Side-chain changes in a minibinder against Stentor coeruleus cysteine dioxygenase

The target is cysteine dioxygenase from Stentor coeruleus.

Target sequence: MKESALGKLIRLCMSITNDESLLTEFEKEIEQNKNYPALKTMIASQIKSTNIISLGFDPSILSIFFYPKTITEIDLYSAPTLGIKCFFMSKGTIFPIHDHPNRVIVTGVLHGTIKYLSLNKTDDPEVMTQVNKGTGRKGKIMFSSLYNQNVHSILALENSIIIDIFMHNVNDMGCYYKVIKKIGKKYIVAVNHHVHFLTRSFKSFDCDCTKNDYLQF

Starting minibinder: MLRRVFKSRRRVGNNTVEGEIFVHDRKIYAVVSVKRRHPDGSITDDSELRAYPRTDPNRRLSRREIRRMLQEAAQELIKHVPPDVPPLLRF

In silico complex, binder last:
């Protein structure tokens, strides 16, 4: 009886994202700072028990994924209502400011140290308000919805690994933004149609030689 | 430790195709990447990694073996990319 940490995370997240009542309650936990956030606590606990080995990575080959000046995206799970990705952020790389079309996003730090910035949209599409800013290491978990911390940016202060969980609208794209002006916690922004940062994307991978039995070397 | 024993890079129009072979202990890792520049100016990178058993670490891989591993990794990558990409994946 051997369910991997990734398998447990998938099962928990699927039980939430495929139950409208649970997903609505999760959105409320995120947006209303409820006193007993059971769903946030359950997911956070499962993420905190997760590491690169339990996700199926071989620590001896991480340099393939920590590529210079590049953010490497690894698809861990993809379904219509649930996406799970892992990002290997080489030191100094920045996920530029962007929003999400997903109903819920959960971001956990699995390794390294990041600096994060979270913004809320306002009724004015050119104005956003800073809600959160800080640093995070392994165990740091951030929760977003359509109406709370929907916009964020991440800087890798060292080689860092984060896990992102997307609930609903998983194939839809968000927008990237550029900051025109910052006045205190108020950000004047515009859609950035020409954002440039280096990425690599792995939609699948096999570190365990599971399909190569006929090739002997 | 992890060592790269092969790399190829080929530019086809606005696309760059790379194949790499790494070795570590008893495993060989084939990595295939396609970087595409789209008409709207956006750039995408689609990559695949496959592992193979390495029964004799002192034997050098032949070019035919390398090409076969890269072609197999490319076939897995094809499942996740638009139809215009498969013709680019030649090693």
């Amino acid at each position: 009886m051997k369910e991997s940490a990734l398998g447990k995370l998938i099962r928990l997240c699927m039980s939430i994202t495929n139950d409208e009542s649970l997903l609505t309650e999760f959105e409320k936990e995120i947006e209303q700072n409820k006193n007993y956030p059971a769903l946030k606590t359950m997911i956070a606990s499962q993420i905190k028990s997760t590491n690169i080995i339990s996700l199926g990575f071989d620590p001896s080959i991480l340099s393939i994924f920590f590529y210079p000046k590049t953010i490497t995206e690894i698809d861990l799970y993809s379904a219509p209502t649930l996406g799970i990705k892992c990002f290997f952020m080489s030191k100094g790389t920045i996920f530029p400011i962007h929003d999400h079309p997903n109903r819920v996003i959960v971001t956990g730090v699995l390794h390294g140290t990041i600096k994060y910035l979270s913004l809320n949209k306002t009724d004015d599409p050119e104005v956003m308000t800073q809600v959160n800013k800080g640093t995070g290491r392994k165990g740091k978990i951030m929760f977003s919805s359509l109406y709370n911390q929907n916009v964020h940016s991440i800087l890798a202060l060292e080689n860092s690994i984060i896990i992102d969980i997307f609930m609903h609208n998983v194939n839809d794209m968000g927008c990237y933004y550029k900051v025109i002006k910052k006045i205190g916690k108020k950000y004047i922004v515009a859609v950035n149609h020409h954002v440039h940062f280096l990425t690599r994307s792995f939609k699948s991978f096999d570190c365990d030689c599971t399909k190569n039995d006929y090739l002997q070397f | 430790m992890l060592r790269r024993v092969f790399k190829s890079r080929r530019r086809v129009g606005n696309n760059t195709v790379e194949g790499e072979i790494f070795v570590h202990d008893r495993k060989i890792y084939a990595v295939v990447s396609v970087k595409r520049r789209h008409p709207d100016g956006s750039i995408t990178d689609d990559s695949e990694l496959r592992a193979y058993p390495r029964t004799d670490p002192n034997r050098r891989l032949s070019r035919r073996e390398i090409r076969r591993m890269l072609q197999e990794a490319a076939q897995e990558l094809i499942k996740h990319v638009p139809p215009d990409v498969p013709p680019l994946l030649r090693f």

All structures and binding outcomes here are computed predictions, not measurements.

Judged against the starting design, Glu48→Asp + Glu76→Asp confers weaker predicted binding. On binder strand 4, the shorter Asp48 hydrogen-bonds to the backbone of target Ser204, while Asp76 on the binder helix gains a bond to the same serine. Elsewhere, contacts with target Ser60 and Ile61 disappear, which may outweigh that gain. The start remains the running best.

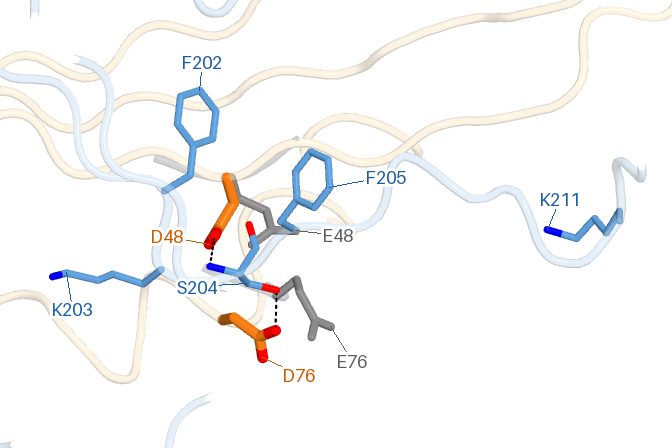
Glu48→Asp + Glu76→Asp near target Ser204 and Lys211, with old side chains gray, new ones orange and target residues blue. The close-ups each come from a single predicted structure, whose polar contacts are dashed; the discussion ignores those that don't recur across predictions.

Asp45→Thr + Asp46→Ser is predicted to reduce affinity sharply compared with the running best. Binder Asp45, on strand 4, lies against target Thr199 and Arg200 and pairs its backbone with Ser201, whereas binder Asp46 only grazes the target. The variant cannot be placed reliably. Disturbed strand pairing is plausible, but either change could be responsible.

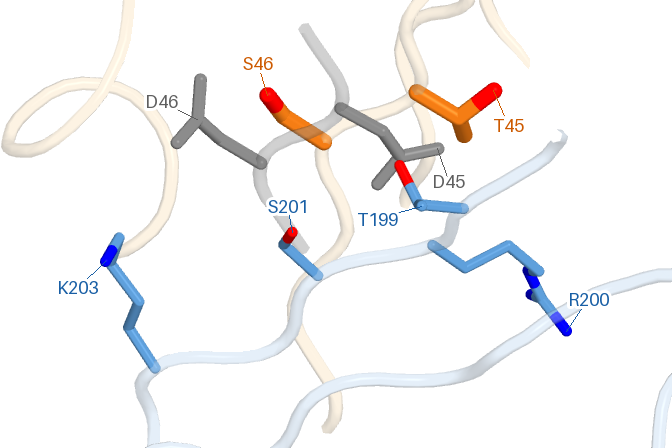
Asp45→Thr + Asp46→Ser beside target Thr199, Arg200, Ser201 and Lys203.

With Pro53→His + Lys79→Phe, the modelled interface is about as good as that of the running best. His53 on strand 4 keeps proline's contact with target Cys209 and adds Tyr214, while helix position 79 makes no lasting contact with either side chain. Gains and losses elsewhere seem to cancel, and neither change is kept.

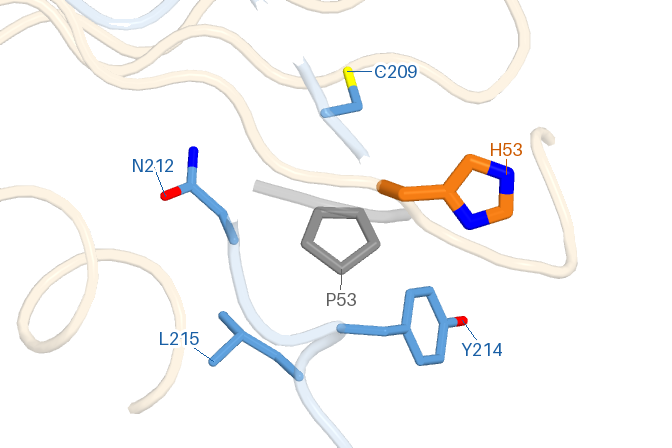
Pro53→His near target Cys209 and Tyr214.

Following Phe22→Ala + Leu61→Arg, the complex is predicted to be less stable. Phe22 on binder strand 2 covers target Ile64, which alanine no longer reaches, and the loop arginine gives up leucine's faint contact with target Phe217. The binder shifts, and its Leu49 also leaves Ile64. Poorer burial of that hydrophobic side chain is a likely contributor.

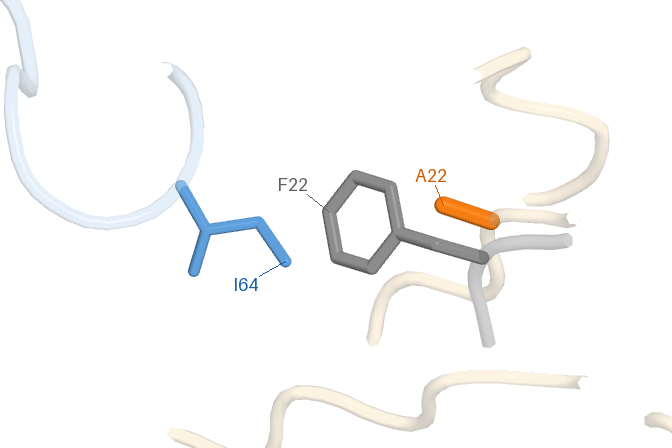
Phe22→Ala beside target Ile64.

Altering the binder by Leu49→Ile + Glu65→Lys loosens its predicted grip. Leu49 on strand 4 sits among target Ile64, Phe65 and Phe202, and Glu65 on the binder helix rests against target Phe217. No dependable arrangement emerges for the variant. Isoleucine branches closer to the backbone and may fit the patch poorly, though the charge reversal could also matter.

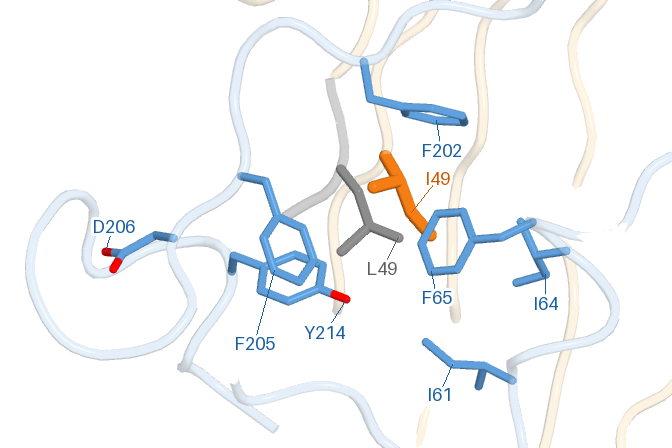
Leu49→Ile among target Ile64, Phe65 and Phe202.

Relative to the running best, Glu20→Tyr + Leu61→Tyr confers diminished predicted binding. Both original residues are marginal: Glu20 on binder strand 2 brushes target Arg200, and Leu61 in a binder loop brushes target Phe217. With the two tyrosines the binder's placement is uncertain, so the contacts do not explain the loss.

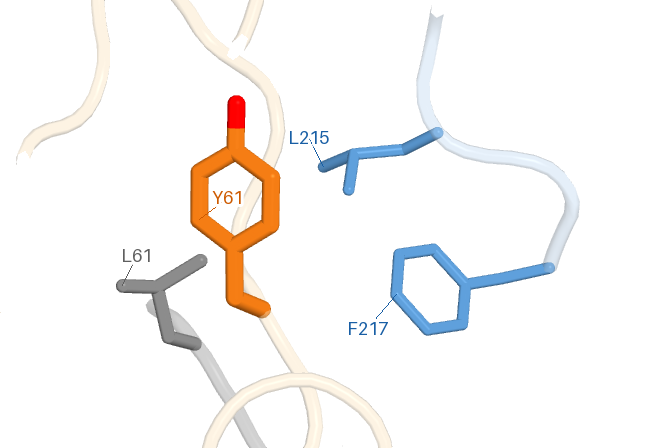
Leu61→Tyr near target Leu215 and Phe217.

Asp45→Val + Thr55→Asp is expected to lower affinity greatly. Both binder positions normally make backbone hydrogen bonds, Asp45 to target Ser201 and loop residue Thr55 to target Phe217. The changes thus affect anchors at both ends of the site, which may be why no convincing complex forms.

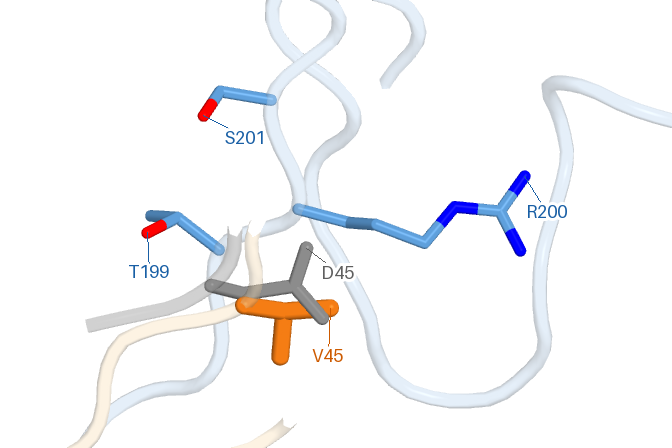
Asp45→Val beside target Thr199, Arg200 and Ser201.

For Ser8→Arg + Asp45→Val, the computed interface is far worse than that of the running best, again without a reliable placement. Ser8 on binder strand 1 has no steady target contact, so suspicion falls on Val45. Valine and threonine both branch at the beta carbon. That shape usually suits strands, but it may fit badly at this spot beside target Arg200.

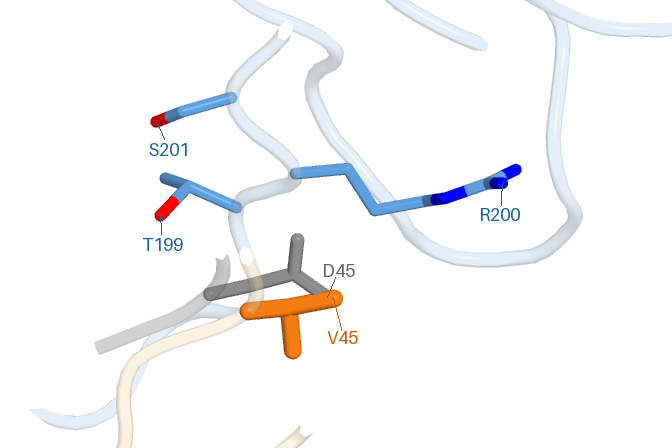
Asp45→Val with target residues Thr199 through Ser201.

After Ser33→Asp + Ala51→Leu, the modelled complex is less stable. Asp33 on binder strand 3 turns a hydrogen bond with target Arg200 into a salt bridge. On strand 4, however, Leu51 loses alanine's backbone bonds to target Asp206 and Asn212 and its packing against Cys207 and Cys209. Binder Leu49 loses its bond to Asp206 too, suggesting that the extra bulk pries the strands apart.

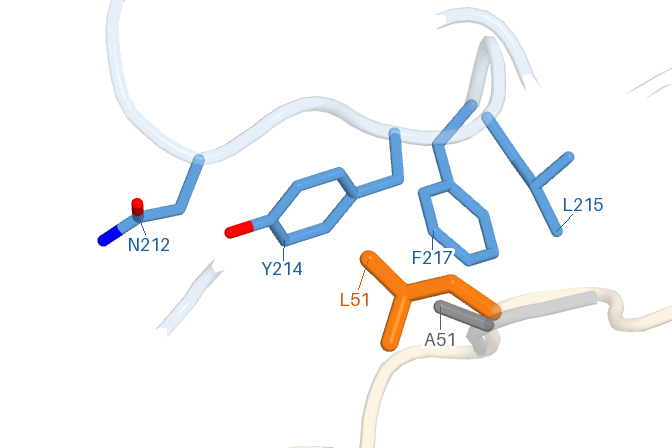
Ala51→Leu near target Asn212, Tyr214 and Leu215, with the old binder laid onto the new pose.

Changing the binder by Asp45→Phe + Ala51→Ser leaves its predicted grip about as it was. Phe45 keeps the backbone bond to target Ser201 and spreads over Tyr67, Thr70, Leu198 and Arg200, so this position need not be acidic. Binder Ser51 trades alanine's contacts for a bond to the backbone of target Asp208. A gain at one position may offset a loss at the other, and the pair is not kept.

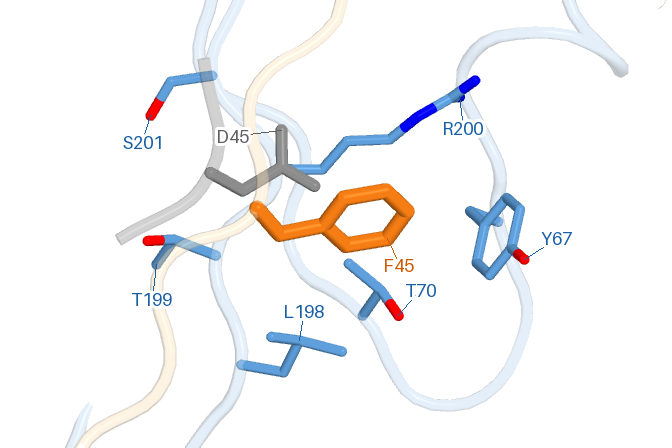
Asp45→Phe among target Tyr67, Thr70, Leu198 and Arg200.

Against the running best, Val31→Ala + Arg68→Gln confers much weaker predicted binding. Val31 on binder strand 3 presses on target Phe202, while Arg68 on the binder helix only skims target Leu215. The variant has no trustworthy pose. Trimming valine may leave a gap in the hydrophobic center, although that change is not tested alone.

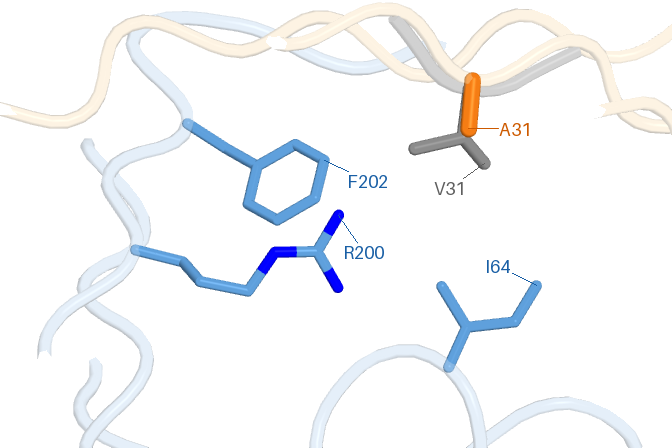
Val31→Ala near target Ile64, Arg200 and Phe202, with the variant laid onto the earlier design's pose.

Ser47→Ala + Leu49→Met, compared with the running best, is predicted to enhance affinity. Both are on strand 4. Ala47 retains the bond to target Ser201 and the contact with Phe202, and now also leans on Arg200. Met49 still touches target Ile64 and Phe65, and exchanges Phe202 and the Asp206 bond for Ile61, Phe205 and Cys207. Its long, flexible chain plausibly fills this hydrophobic patch better, but credit belongs to the pair. Both changes are carried forward in the new running best.

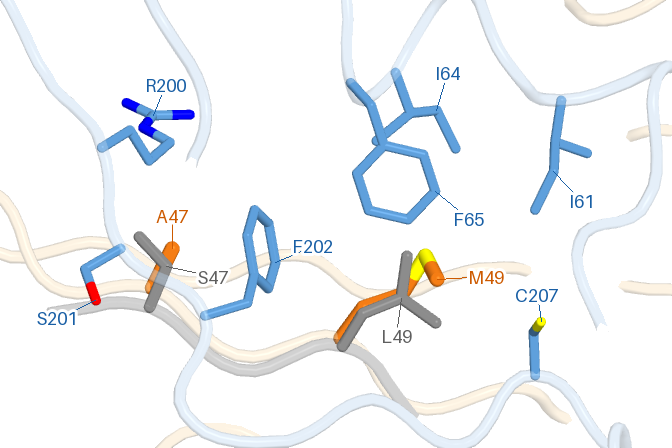
Ser47→Ala + Leu49→Met among target Ile61, Ile64, Phe65, Arg200, Phe202 and Cys207.

With Arg9→Leu + Ala47→Lys, the predicted interface is worse than that of the new running best. Position 9 on binder strand 1 has no steady contact before or after. The binder docks differently, with Lys47 meeting target Arg11, Leu12 and Met42. A long, positive side chain is probably unwelcome at its former site next to target Arg200.

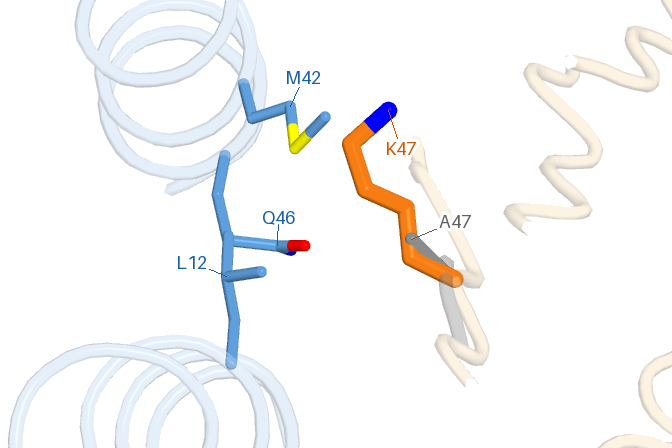
Ala47→Lys near target Leu12, Met42 and Gln46, with the old binder laid onto the new pose.

Following Ser33→Tyr + Gly41→His, the complex is computed to be about equally stable. Tyr33 replaces serine's hydrogen bond to target Arg200 with packing on the same residue, apparently an even trade. Gly41 on binder strand 4 hardly reaches target His196, and histidine in its place finds no lasting partner. Neither change is kept.

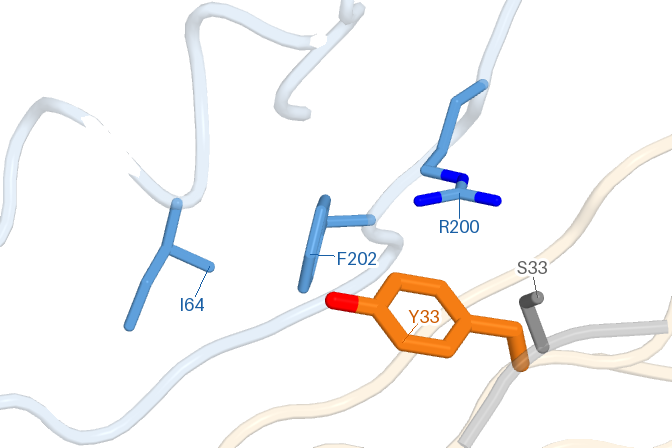
Ser33→Tyr near target Ile64, Arg200 and Phe202.

Altering the binder by Ala47→Ser + His80→Glu greatly loosens its expected grip. The restored Ser47 hydrogen-bonds to target Arg200, and Glu80 on the binder helix touches target Lys203 as histidine did, without forming a salt bridge. Other contacts are even gained, so the contacts do not account for the drop, and it cannot be assigned to either change.

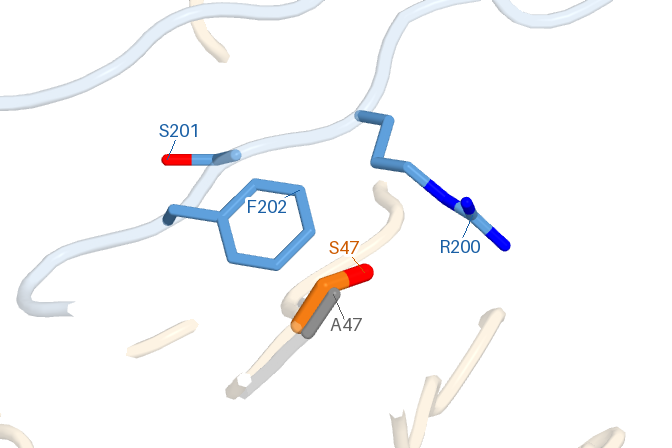
Ala47→Ser beside target Arg200, Ser201 and Phe202.

Judged against the running best, Ala47→Tyr + Glu48→Val confers poorer predicted binding. Tyr47 keeps alanine's contacts and adds a backbone bond to target Lys203, while Val48, like the glutamate it replaces, makes only glancing contact. A salt bridge to Lys203 appears, but other binder residues lose hydrogen bonds to target Tyr67 and Arg200 and packing on Ile64. The large ring may be displacing its neighbors.

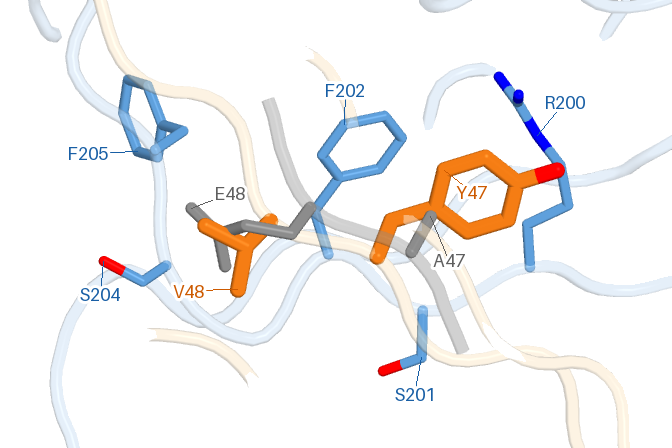
Ala47→Tyr + Glu48→Val along target Arg200, Phe202 and Ser204.

Arg9→Ser + Glu48→Phe is predicted to roughly preserve affinity. Binder position 9 again stays out of the interface. Phe48 settles against target Ser204, the pose shifts, and binder Asp46 forms a salt bridge with target Lys203. Position 48 seems to tolerate a hydrophobic residue, but the running best is unchanged.

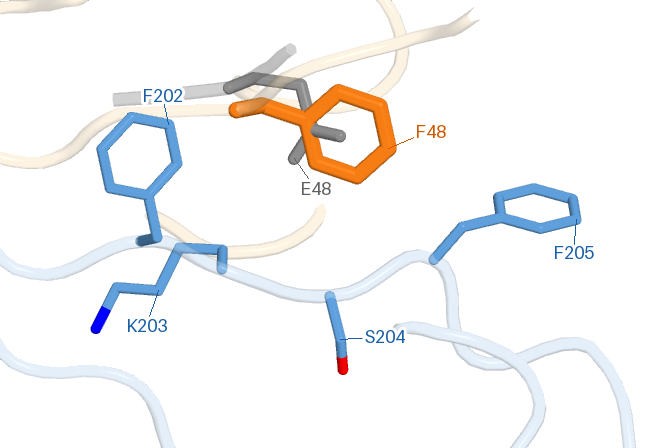
Glu48→Phe beside target Phe202, Lys203, Ser204 and Phe205.

For Asp45→Phe + Glu48→Val, the modelled interface is better than that of the running best. Phe45 gives up aspartate's salt bridge to target Arg200 but packs across Tyr67, Thr70, Leu198 and Arg200, keeping the Ser201 backbone bond. Val48 rests on target Ser204 and binder Asp46 pairs with target Lys203, although binder Met49 loses target Phe65. That Asp46 salt bridge appears whenever valine or phenylalanine replaces Glu48, so removing the nearby acid may encourage it. Neither change is tested alone, and both are kept.

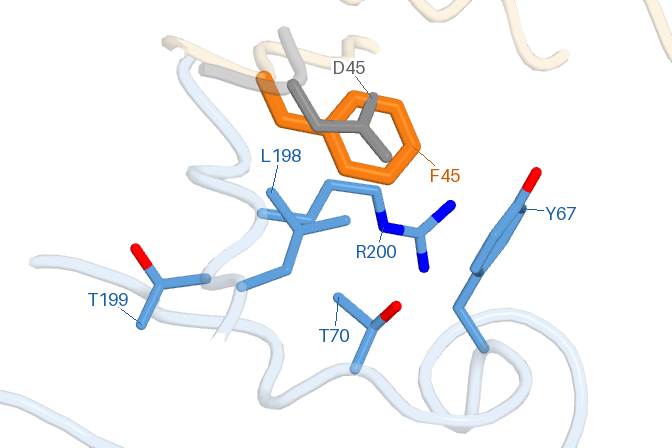
Asp45→Phe with target Tyr67, Thr70, Leu198, Thr199 and Arg200.

The overall best design carries Asp45→Phe + Ser47→Ala + Glu48→Val + Leu49→Met. It is predicted to bind far better than the start, and its interface is modelled with confidence.

Final sequence: MLRRVFKSRRRVGNNTVEGEIFVHDRKIYAVVSVKRRHPDGSITFDAVMRAYPRTDPNRRLSRREIRRMLQEAAQELIKHVPPDVPPLLRF

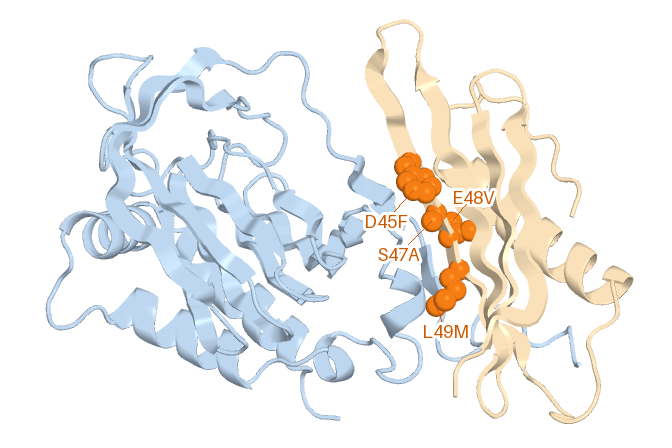
The final complex, with the target pale blue, the binder pale orange and side chains that differ from the start as orange spheres.

The predictions favor a binder whose strand 4 pairs backbone to backbone with target Ser201 through Asp206. Along that strand they favor an aromatic ring at 45 to reach target Tyr67 and Leu198, an acid at 46 for target Lys203, alanine at 47, valine at 48, a flexible hydrophobic chain at 49 facing target Ile61, Ile64 and Phe205, and a small residue at 51. Around it, binder Phe22 and Tyr29 cover target Ile64, binder Val31 meets target Phe202, and binder Tyr52, Thr55, Glu65 and Met69 hold target Phe217.

Because the changes come in pairs, what to avoid is an inference. The predictions disfavor beta-branched residues at binder positions 45 and 49, lysine or tyrosine at 47, bulk at 51, and trimming Phe22 or Val31. An added hydrogen bond or salt bridge does not by itself signal better predicted binding, especially when strand pairing or hydrophobic packing is lost along the way.